Shaping a minibinder against a nucleotidyltransferase domain-containing protein

A surface that mixes aromatic rings, charges and exposed backbone poses a difficult chemical problem. A binder has to cover the greasy parts while giving every polar group it buries a replacement for the water it displaces. The site on this nucleotidyltransferase domain-containing protein is such a surface, and the binder is a helical minibinder of 69 residues. All structures and binding effects described here are computed predictions, not experimental measurements.

Target sequence: MPSQLDLDFARRLGDAARQRYPAERIEIRLFGSRARGDHHEHSDLDVLVLRDGEDRDTRTALLDLGWDIAYHLELPYPASLQVMSRAHFERLLALETLYARDIQEHGVVI

Starting binder sequence: MEKLKYFLTTYFGMSPEEAEKAAEEAEDEAEYEKIIKKLLEKFSPKEAVKIFKKNGKNPAELLIVIRER

Backbone model:
């Protein structure tokens, strides 16, 4: 299960992203080993940011926002951030990729 | 700067001493931080670390690799 620090990071990222982009339906999901519970102490924190748009500038801004929050919280392992549109994620689910299925089955919605 | 050192240690595995030296030797810490973030934007953390170590932690060489990929 994700730690309190992992959850605090995800909540802060979601709050900040929604505040900055109020027209977007931002959703944060934790995935990977920390979400599944098979991580070790220094595993990356895998974070998916789902948004409506697909433009590169906003993607870069959301990534930078997440890295600034990680720095502010002194997160002691990398935040591995992925930003994609819901449409893109739905396509990955439709293709039954292992990546998307893991997120759907074990992801922690924030 | 403090952000540069955080990323160098936490994401790229430098010791605190190595990160401090790298930050002090950087001609433009803000640009170095920007380049590191671009590396992390384009590659997974594991791949970014491999590229970072291969290129001698040199900002100019890192930027070339980022632009070529």
């Amino acid at each position: 299960m994700p730690s309190q620090l992992d959850l605090d990071f995800a909540r802060r990222l979601g709050d900040a992203a929604r505040q900055r982009y109020p027209a977007e339906r931002i959703e944060i999901r934790l995935f990977g080993s920390r979400a599944r519970g098979d991580h070790h102490e220094h595993s990356d924190l895998d974070v998916l940011v789902l948004r409506d748009g697909e433009d590169r500038d906003t993607r870069t801004a959301l990534l930078d926002l997440g890295w600034d929050i990680a720095y502010h919280l002194e997160l002691p392992y990398p935040a591995s951030l992925q930003v994609m549109s819901r449409a893109h994620f739905e396509r990955l689910l439709a293709l039954e990729t292992l990546y998307a299925r893991d997120i759907q089955e074990h992801g922690v919605v924030i | 700067m403090e952000k540069l050192k955080y990323f160098l240690t936490t994401y790229f595995g430098m010791s605190p001493e190595e990160a401090e030296k790298a930050a002090e030797e950087a001609e433009d810490e803000a640009e170095y931080e920007k380049i590191i973030k671009k590396l992390l934007e384009k590659f997974s953390p594991k791949e970014a670390v491999k590229i970072f170590k291969k290129n001698g932690k040199n900002p100019a060489e890192l930027l070339i690799v980022i632009r070529e990929r």

The site centers on a target helix carrying R59, T60, L63, D64, W67, D68, A70 and Y71, followed by a loop from E74 to P78 and a strand with A79 and S80. The binder meets it with helices 1, 3 and 4. Each variant is compared with the parent sequence, meaning the best design so far, and a change is carried forward only if it improves on that parent.

The first variant changes Y to K at position 6, in binder helix 1. Y6 packs against the target's A70, Y71 and E74 and hydrogen bonds to the backbone of A70 and L75. Under this change, predicted affinity falls sharply, and no reliable bound arrangement emerges. Lysine could in principle pair with E74, but a flexible chain is probably a poor substitute for a ring that fills space and holds a hydroxyl against the backbone.

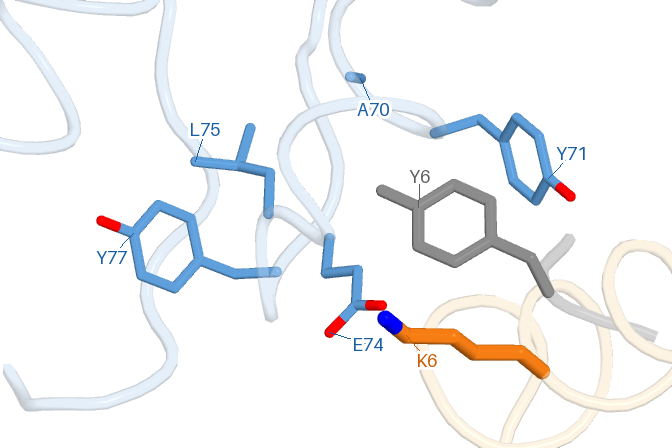
Y to K at position 6, laid onto the parent's pose near target A70, Y71, E74 and L75, with the old side chain gray, the new one orange and target residues blue. The close-ups each come from a single predicted structure, whose polar contacts are dashed; the text follows the consensus of the predictions, so the two can differ.

Next, F becomes Y at binder position 7, where the phenylalanine rests on the target's W67. This variant is predicted to bind about as well as the parent sequence. The tyrosine keeps the W67 packing, hydrogen bonds to that residue's backbone and reaches Y71, while binder P45 loses touch with target P78. A new hydrogen bond need not be a net gain, perhaps because the hydroxyl must give up water to form it. F7 stays.

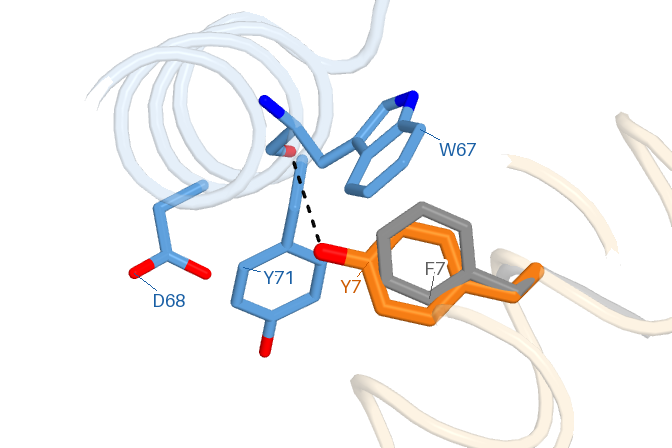
F to Y at position 7, with target W67, D68 and Y71.

In binder helix 3, K37 forms salt bridges with the target's D64 and D68 and lies against W67. Changing K to P at position 37 gives a binder predicted to be much weaker than the parent. Proline only grazes D64 and W67, and the salt bridges are gone. It also lacks the backbone NH that a helix relies on, so it may distort the binder as well.

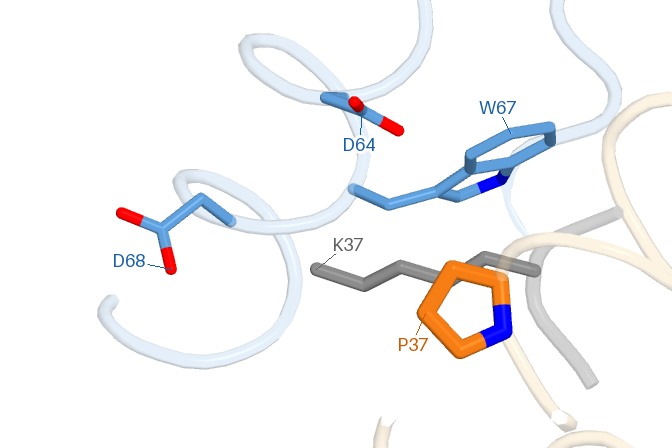
K to P at position 37, with target D64, W67 and D68.

The same lysine, spanning the two aspartates and the tryptophan, is then changed from K to F at position 37. Modelled affinity stays about where it was. Phenylalanine makes no salt bridges but still packs on target W67, which suggests that good nonpolar contact can make up for the lost charge pairs. With no clear gain, the parent keeps K37.

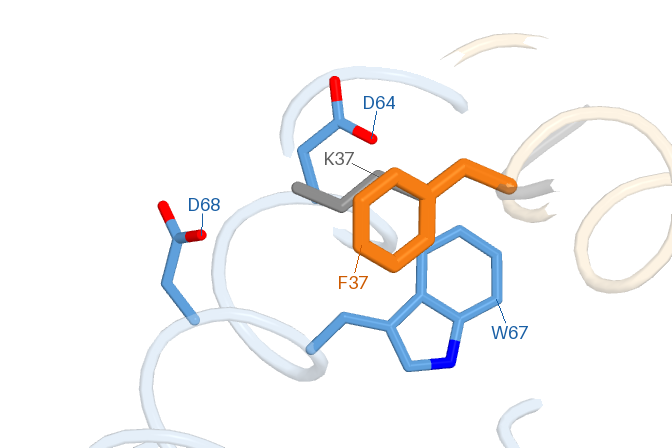
K to F at position 37, with target D64, W67 and D68.

Back in helix 1, T becomes F at position 10. The threonine sits against P76 and Y77 of the target loop. The variant is a far worse binder than the parent in the prediction, and the model cannot place it with confidence. A likely explanation is that the gap beside this loop suits a compact side chain and cannot take a benzyl group.

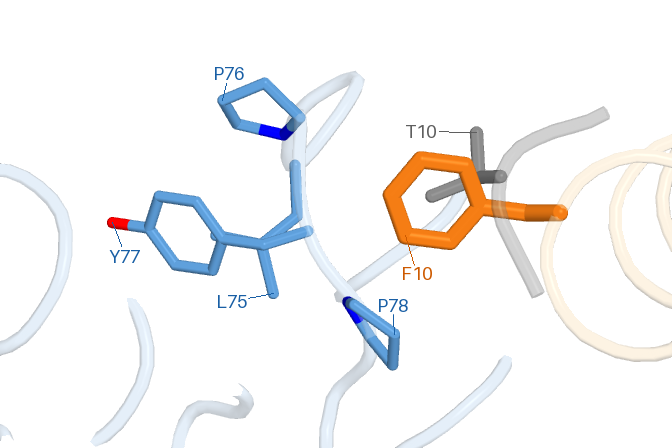
T to F at position 10, with target L75, P76, Y77 and P78.

Changing K to G at position 37 removes the side chain that reaches target D64, W67 and D68. The result is a weaker predicted binder, though the loss is smaller than with proline. Glycine barely brushes W67. Unlike phenylalanine, it offers nothing in exchange for the salt bridges, and its flexibility may loosen the helix.

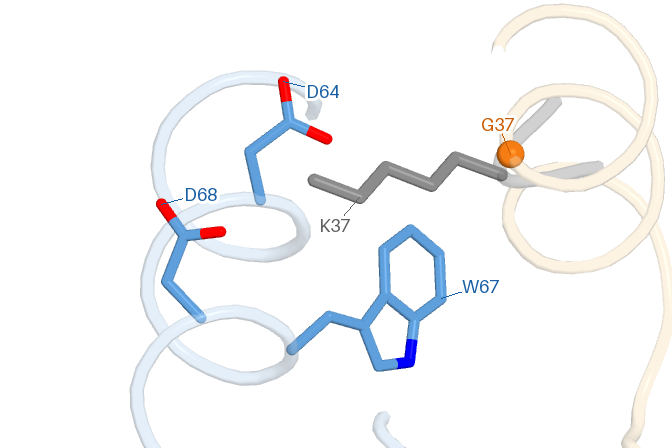
K to G at position 37, with target D64, W67 and D68.

Another variant changes F to E at position 7, replacing the ring that packs on target W67. Computed affinity drops steeply, and the binding mode becomes uncertain. Glutamate would put a negative charge against a largely nonpolar surface, not far from target D68, so lost packing and an unfavorable charge probably both contribute.

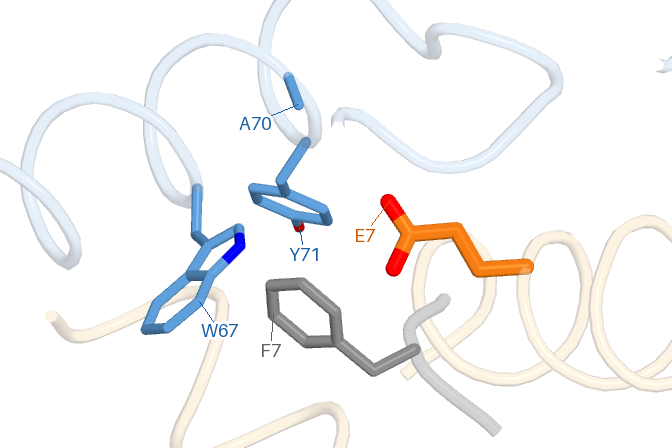
F to E at position 7, laid onto the parent's pose near target W67, A70 and Y71.

With F to L at position 7, the ring on target W67 gives way to a branched aliphatic group. This variant is predicted to bind less well than the parent. Leucine makes no lasting target contact, and other interactions slip too: binder Y6 with target E74, binder T10 with target P76, and binder K37 with target D68. Hydrophobicity alone seems insufficient, since only the aromatic residues tried here reach W67 and hold their ground.

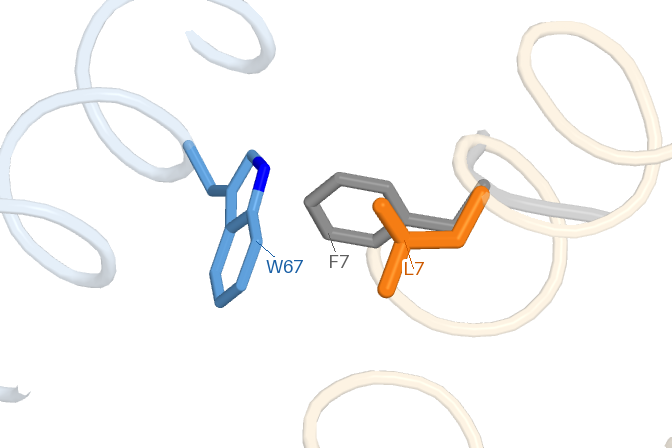
F to L at position 7, with target W67.

In binder helix 4, P45 packs on the target's P78 and S80. Changing P to V at position 45 gives a stronger predicted binder than the parent. Valine keeps these contacts and extends to target D44, although binder Y6 loses its packing on E74 and binder K37 its salt bridge to D68. The branched side chain may fill this edge of the site better, and removing proline may let the backbone settle differently. V45 is carried forward into the new parent sequence.

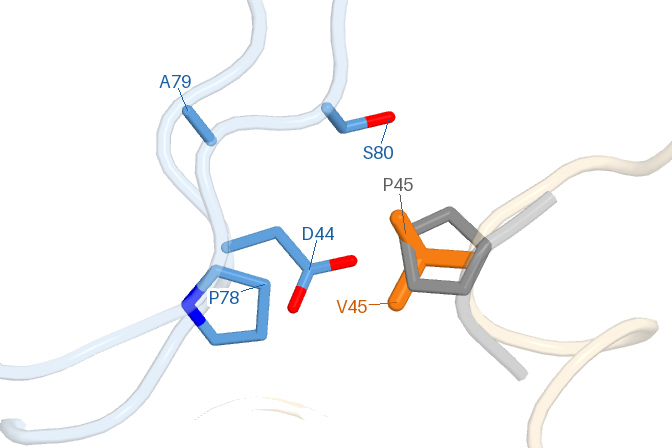
P to V at position 45, with target D44, P78, A79 and S80.

Near the binder's N terminus, E2 now leans on target Y71. Under a change of E to K at position 2, predicted affinity is essentially unmoved. The lysine scarcely meets Y71, while binder Y6 regains E74 and binder K37 regains its bridge to D68. Tolerance of a charge reversal suggests a peripheral position, and the recovered contacts bring no evident benefit. E2 is retained.

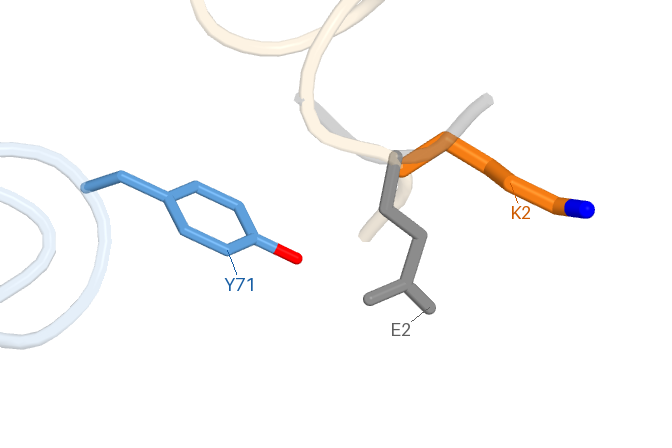
E to K at position 2, with target Y71.

The next change is Y to L at position 11, in helix 1. In the parent, Y11 packs on target P78 and hydrogen bonds to the backbone of A79. The variant is expected to bind far more weakly, and it has no dependable pose. Leucine is nonpolar, but it has neither a flat face to lay on the proline nor a hydroxyl for the strand, and either loss could matter.

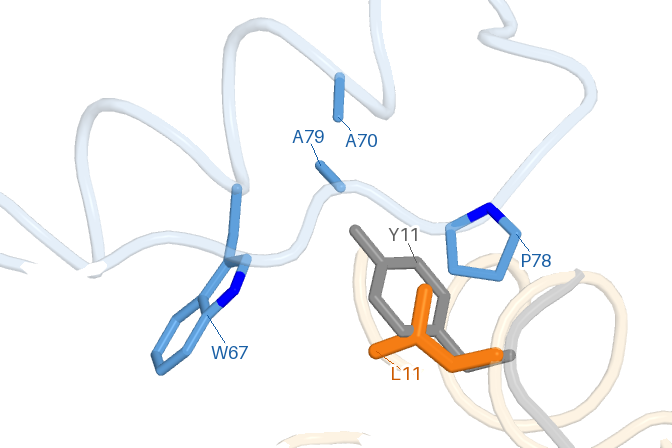
Y to L at position 11, with target W67, A70, P78 and A79.

In helix 3, binder L40 is another residue resting on target W67. Changing L to A at position 40 yields a much weaker binder in the model, with no well-defined complex. Alanine suits helices, so the likelier cause is the missing bulk, which would leave a gap beside the tryptophan and might also loosen the binder's own packing.

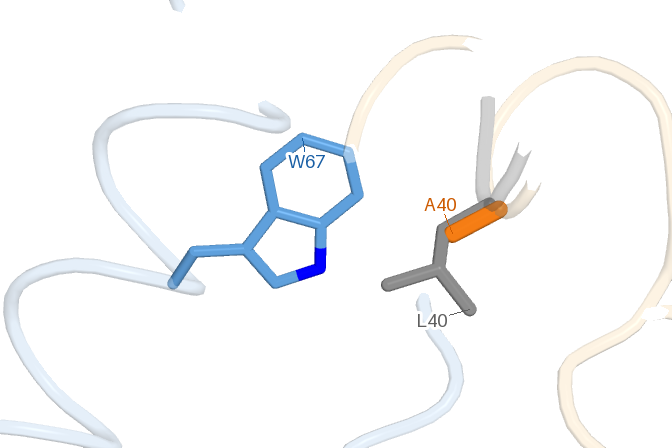
L to A at position 40, with target W67.

Y to N at position 11 again replaces the tyrosine that contacts target P78 and the A79 backbone. Predicted affinity falls a long way, and the binder is not placed reliably. Asparagine can form hydrogen bonds, but it is probably too short to make this one and covers little of P78. Together with leucine, it suggests that the position needs tyrosine's reach and shape, beyond simply being greasy or polar.

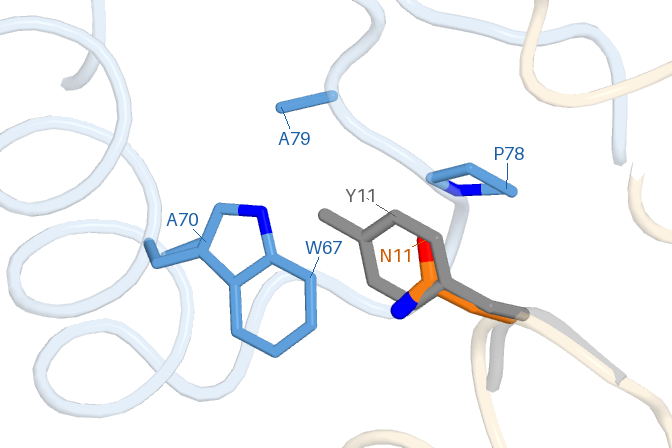
Y to N at position 11, with target W67, A70, P78 and A79.

Binder K3, in helix 1, forms a salt bridge with target D68 and packs on Y71. The variant with K to L at position 3 is predicted to be far worse than the parent, and its docking is uncertain. Leucine might still touch the ring, but it cannot pair with the aspartate, which points to the charged tip of lysine as important here.

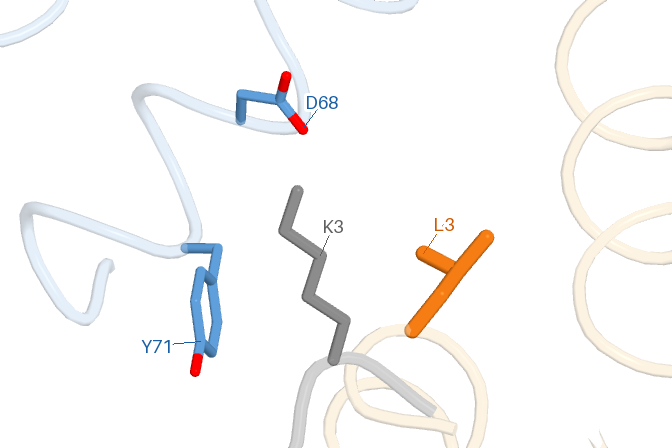
K to L at position 3, laid onto the parent's pose near target D68 and Y71.

In the current parent, binder K37 bridges to target D64 and packs on W67. Changing K to R at position 37 makes a stronger predicted binder. Arginine keeps these interactions and adds a salt bridge to D68. Its broad, flat guanidinium group plausibly serves both aspartates while the side chain covers the tryptophan, combining what lysine and phenylalanine offer. The bridge alone may not explain the gain, since it also returned with the change at position 2. R37 joins V45 in the parent sequence.

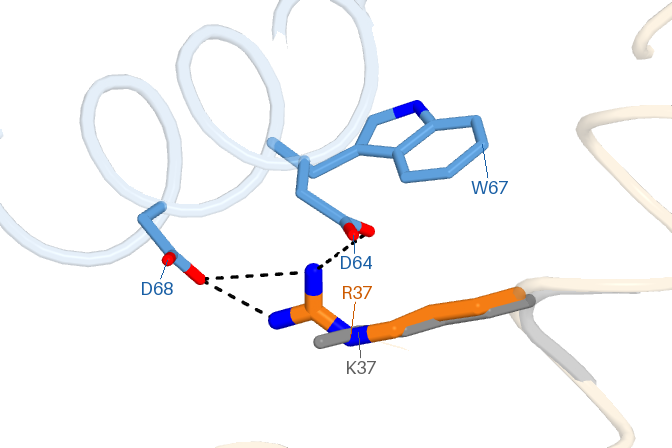
K to R at position 37, with target D64, W67 and D68.

One turn along helix 3, E becomes W at position 41. The glutamate forms a salt bridge and a backbone hydrogen bond with target R59, hydrogen bonds to T60 and packs on T60 and L63. Under this change, computed affinity drops sharply. Tryptophan keeps the backbone bond, packs on T60, L63, D64 and W67 and hydrogen bonds to D64, but loses the salt bridge and the bond to T60. Binder Y11 gains contact with W67 while binder R37 loses it. The wider contact apparently cannot repay the lost polar pairing and the disturbance to R37.

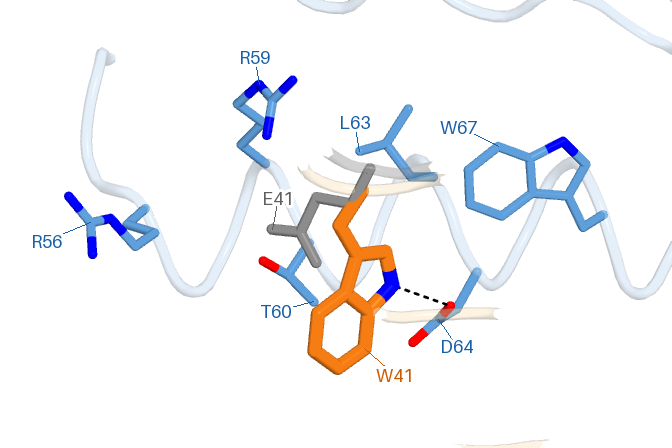
E to W at position 41, with target R59, T60, L63, D64 and W67.

Changing K to E at position 3 reverses the charge of the residue that pairs with target D68 and lies on Y71. This variant is predicted to bind far worse than the parent, with no trustworthy pose. Glutamate would be expected to repel D68. Since neutral leucine also fares badly, losing the positive partner may be damaging enough even without repulsion.

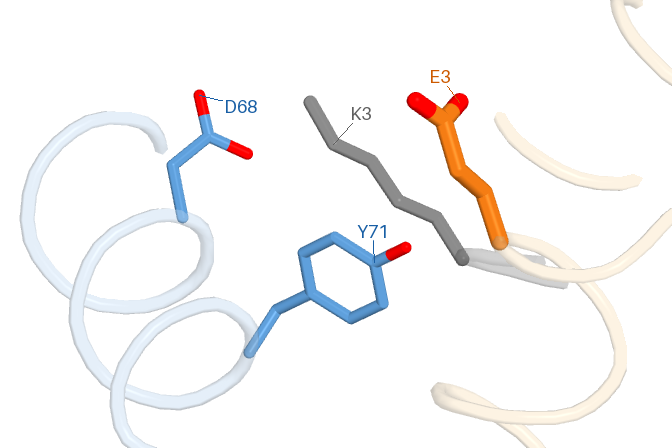
K to E at position 3, laid onto the parent's pose near target D68 and Y71.

The best design overall carries P to V at position 45 and K to R at position 37. It is predicted to bind far better than the starting design, with a confidently modelled interface in which binder K46 also forms a salt bridge with target D44.

Final binder sequence: MEKLKYFLTTYFGMSPEEAEKAAEEAEDEAEYEKIIRKLLEKFSVKEAVKIFKKNGKNPAELLIVIRER

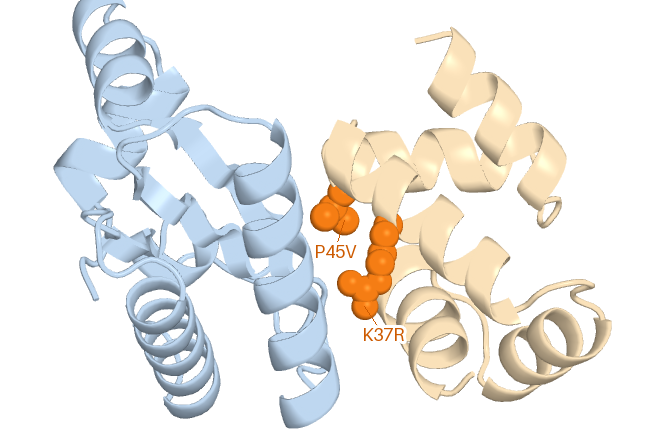
The whole final complex, with the target pale blue, the binder pale orange and the side chains that differ from the start as orange spheres.

The predictions favor a binder that surrounds target W67 with substantial side chains: an aromatic F or Y at position 7, leucine at 40 and arginine at 37. They favor matched charges around that patch, with binder K3 facing D68, binder R37 spanning D64 and D68, and binder E41 facing R59. Along the target's loop and strand, they favor tyrosines at binder positions 6 and 11, which combine packing with hydrogen bonds to backbone, a compact threonine at 10 and valine at 45. Position 2 accepts either charge.

The predictions argue against proline or glycine at 37, smaller side chains at 7 and 40, non-aromatic replacements for the two tyrosines, and large rings at 10 or 41. They also disfavor an acid at 7 and any loss of the positive charge at 3. Extra contacts appear worthwhile only when they preserve the packing and charge pairing around them.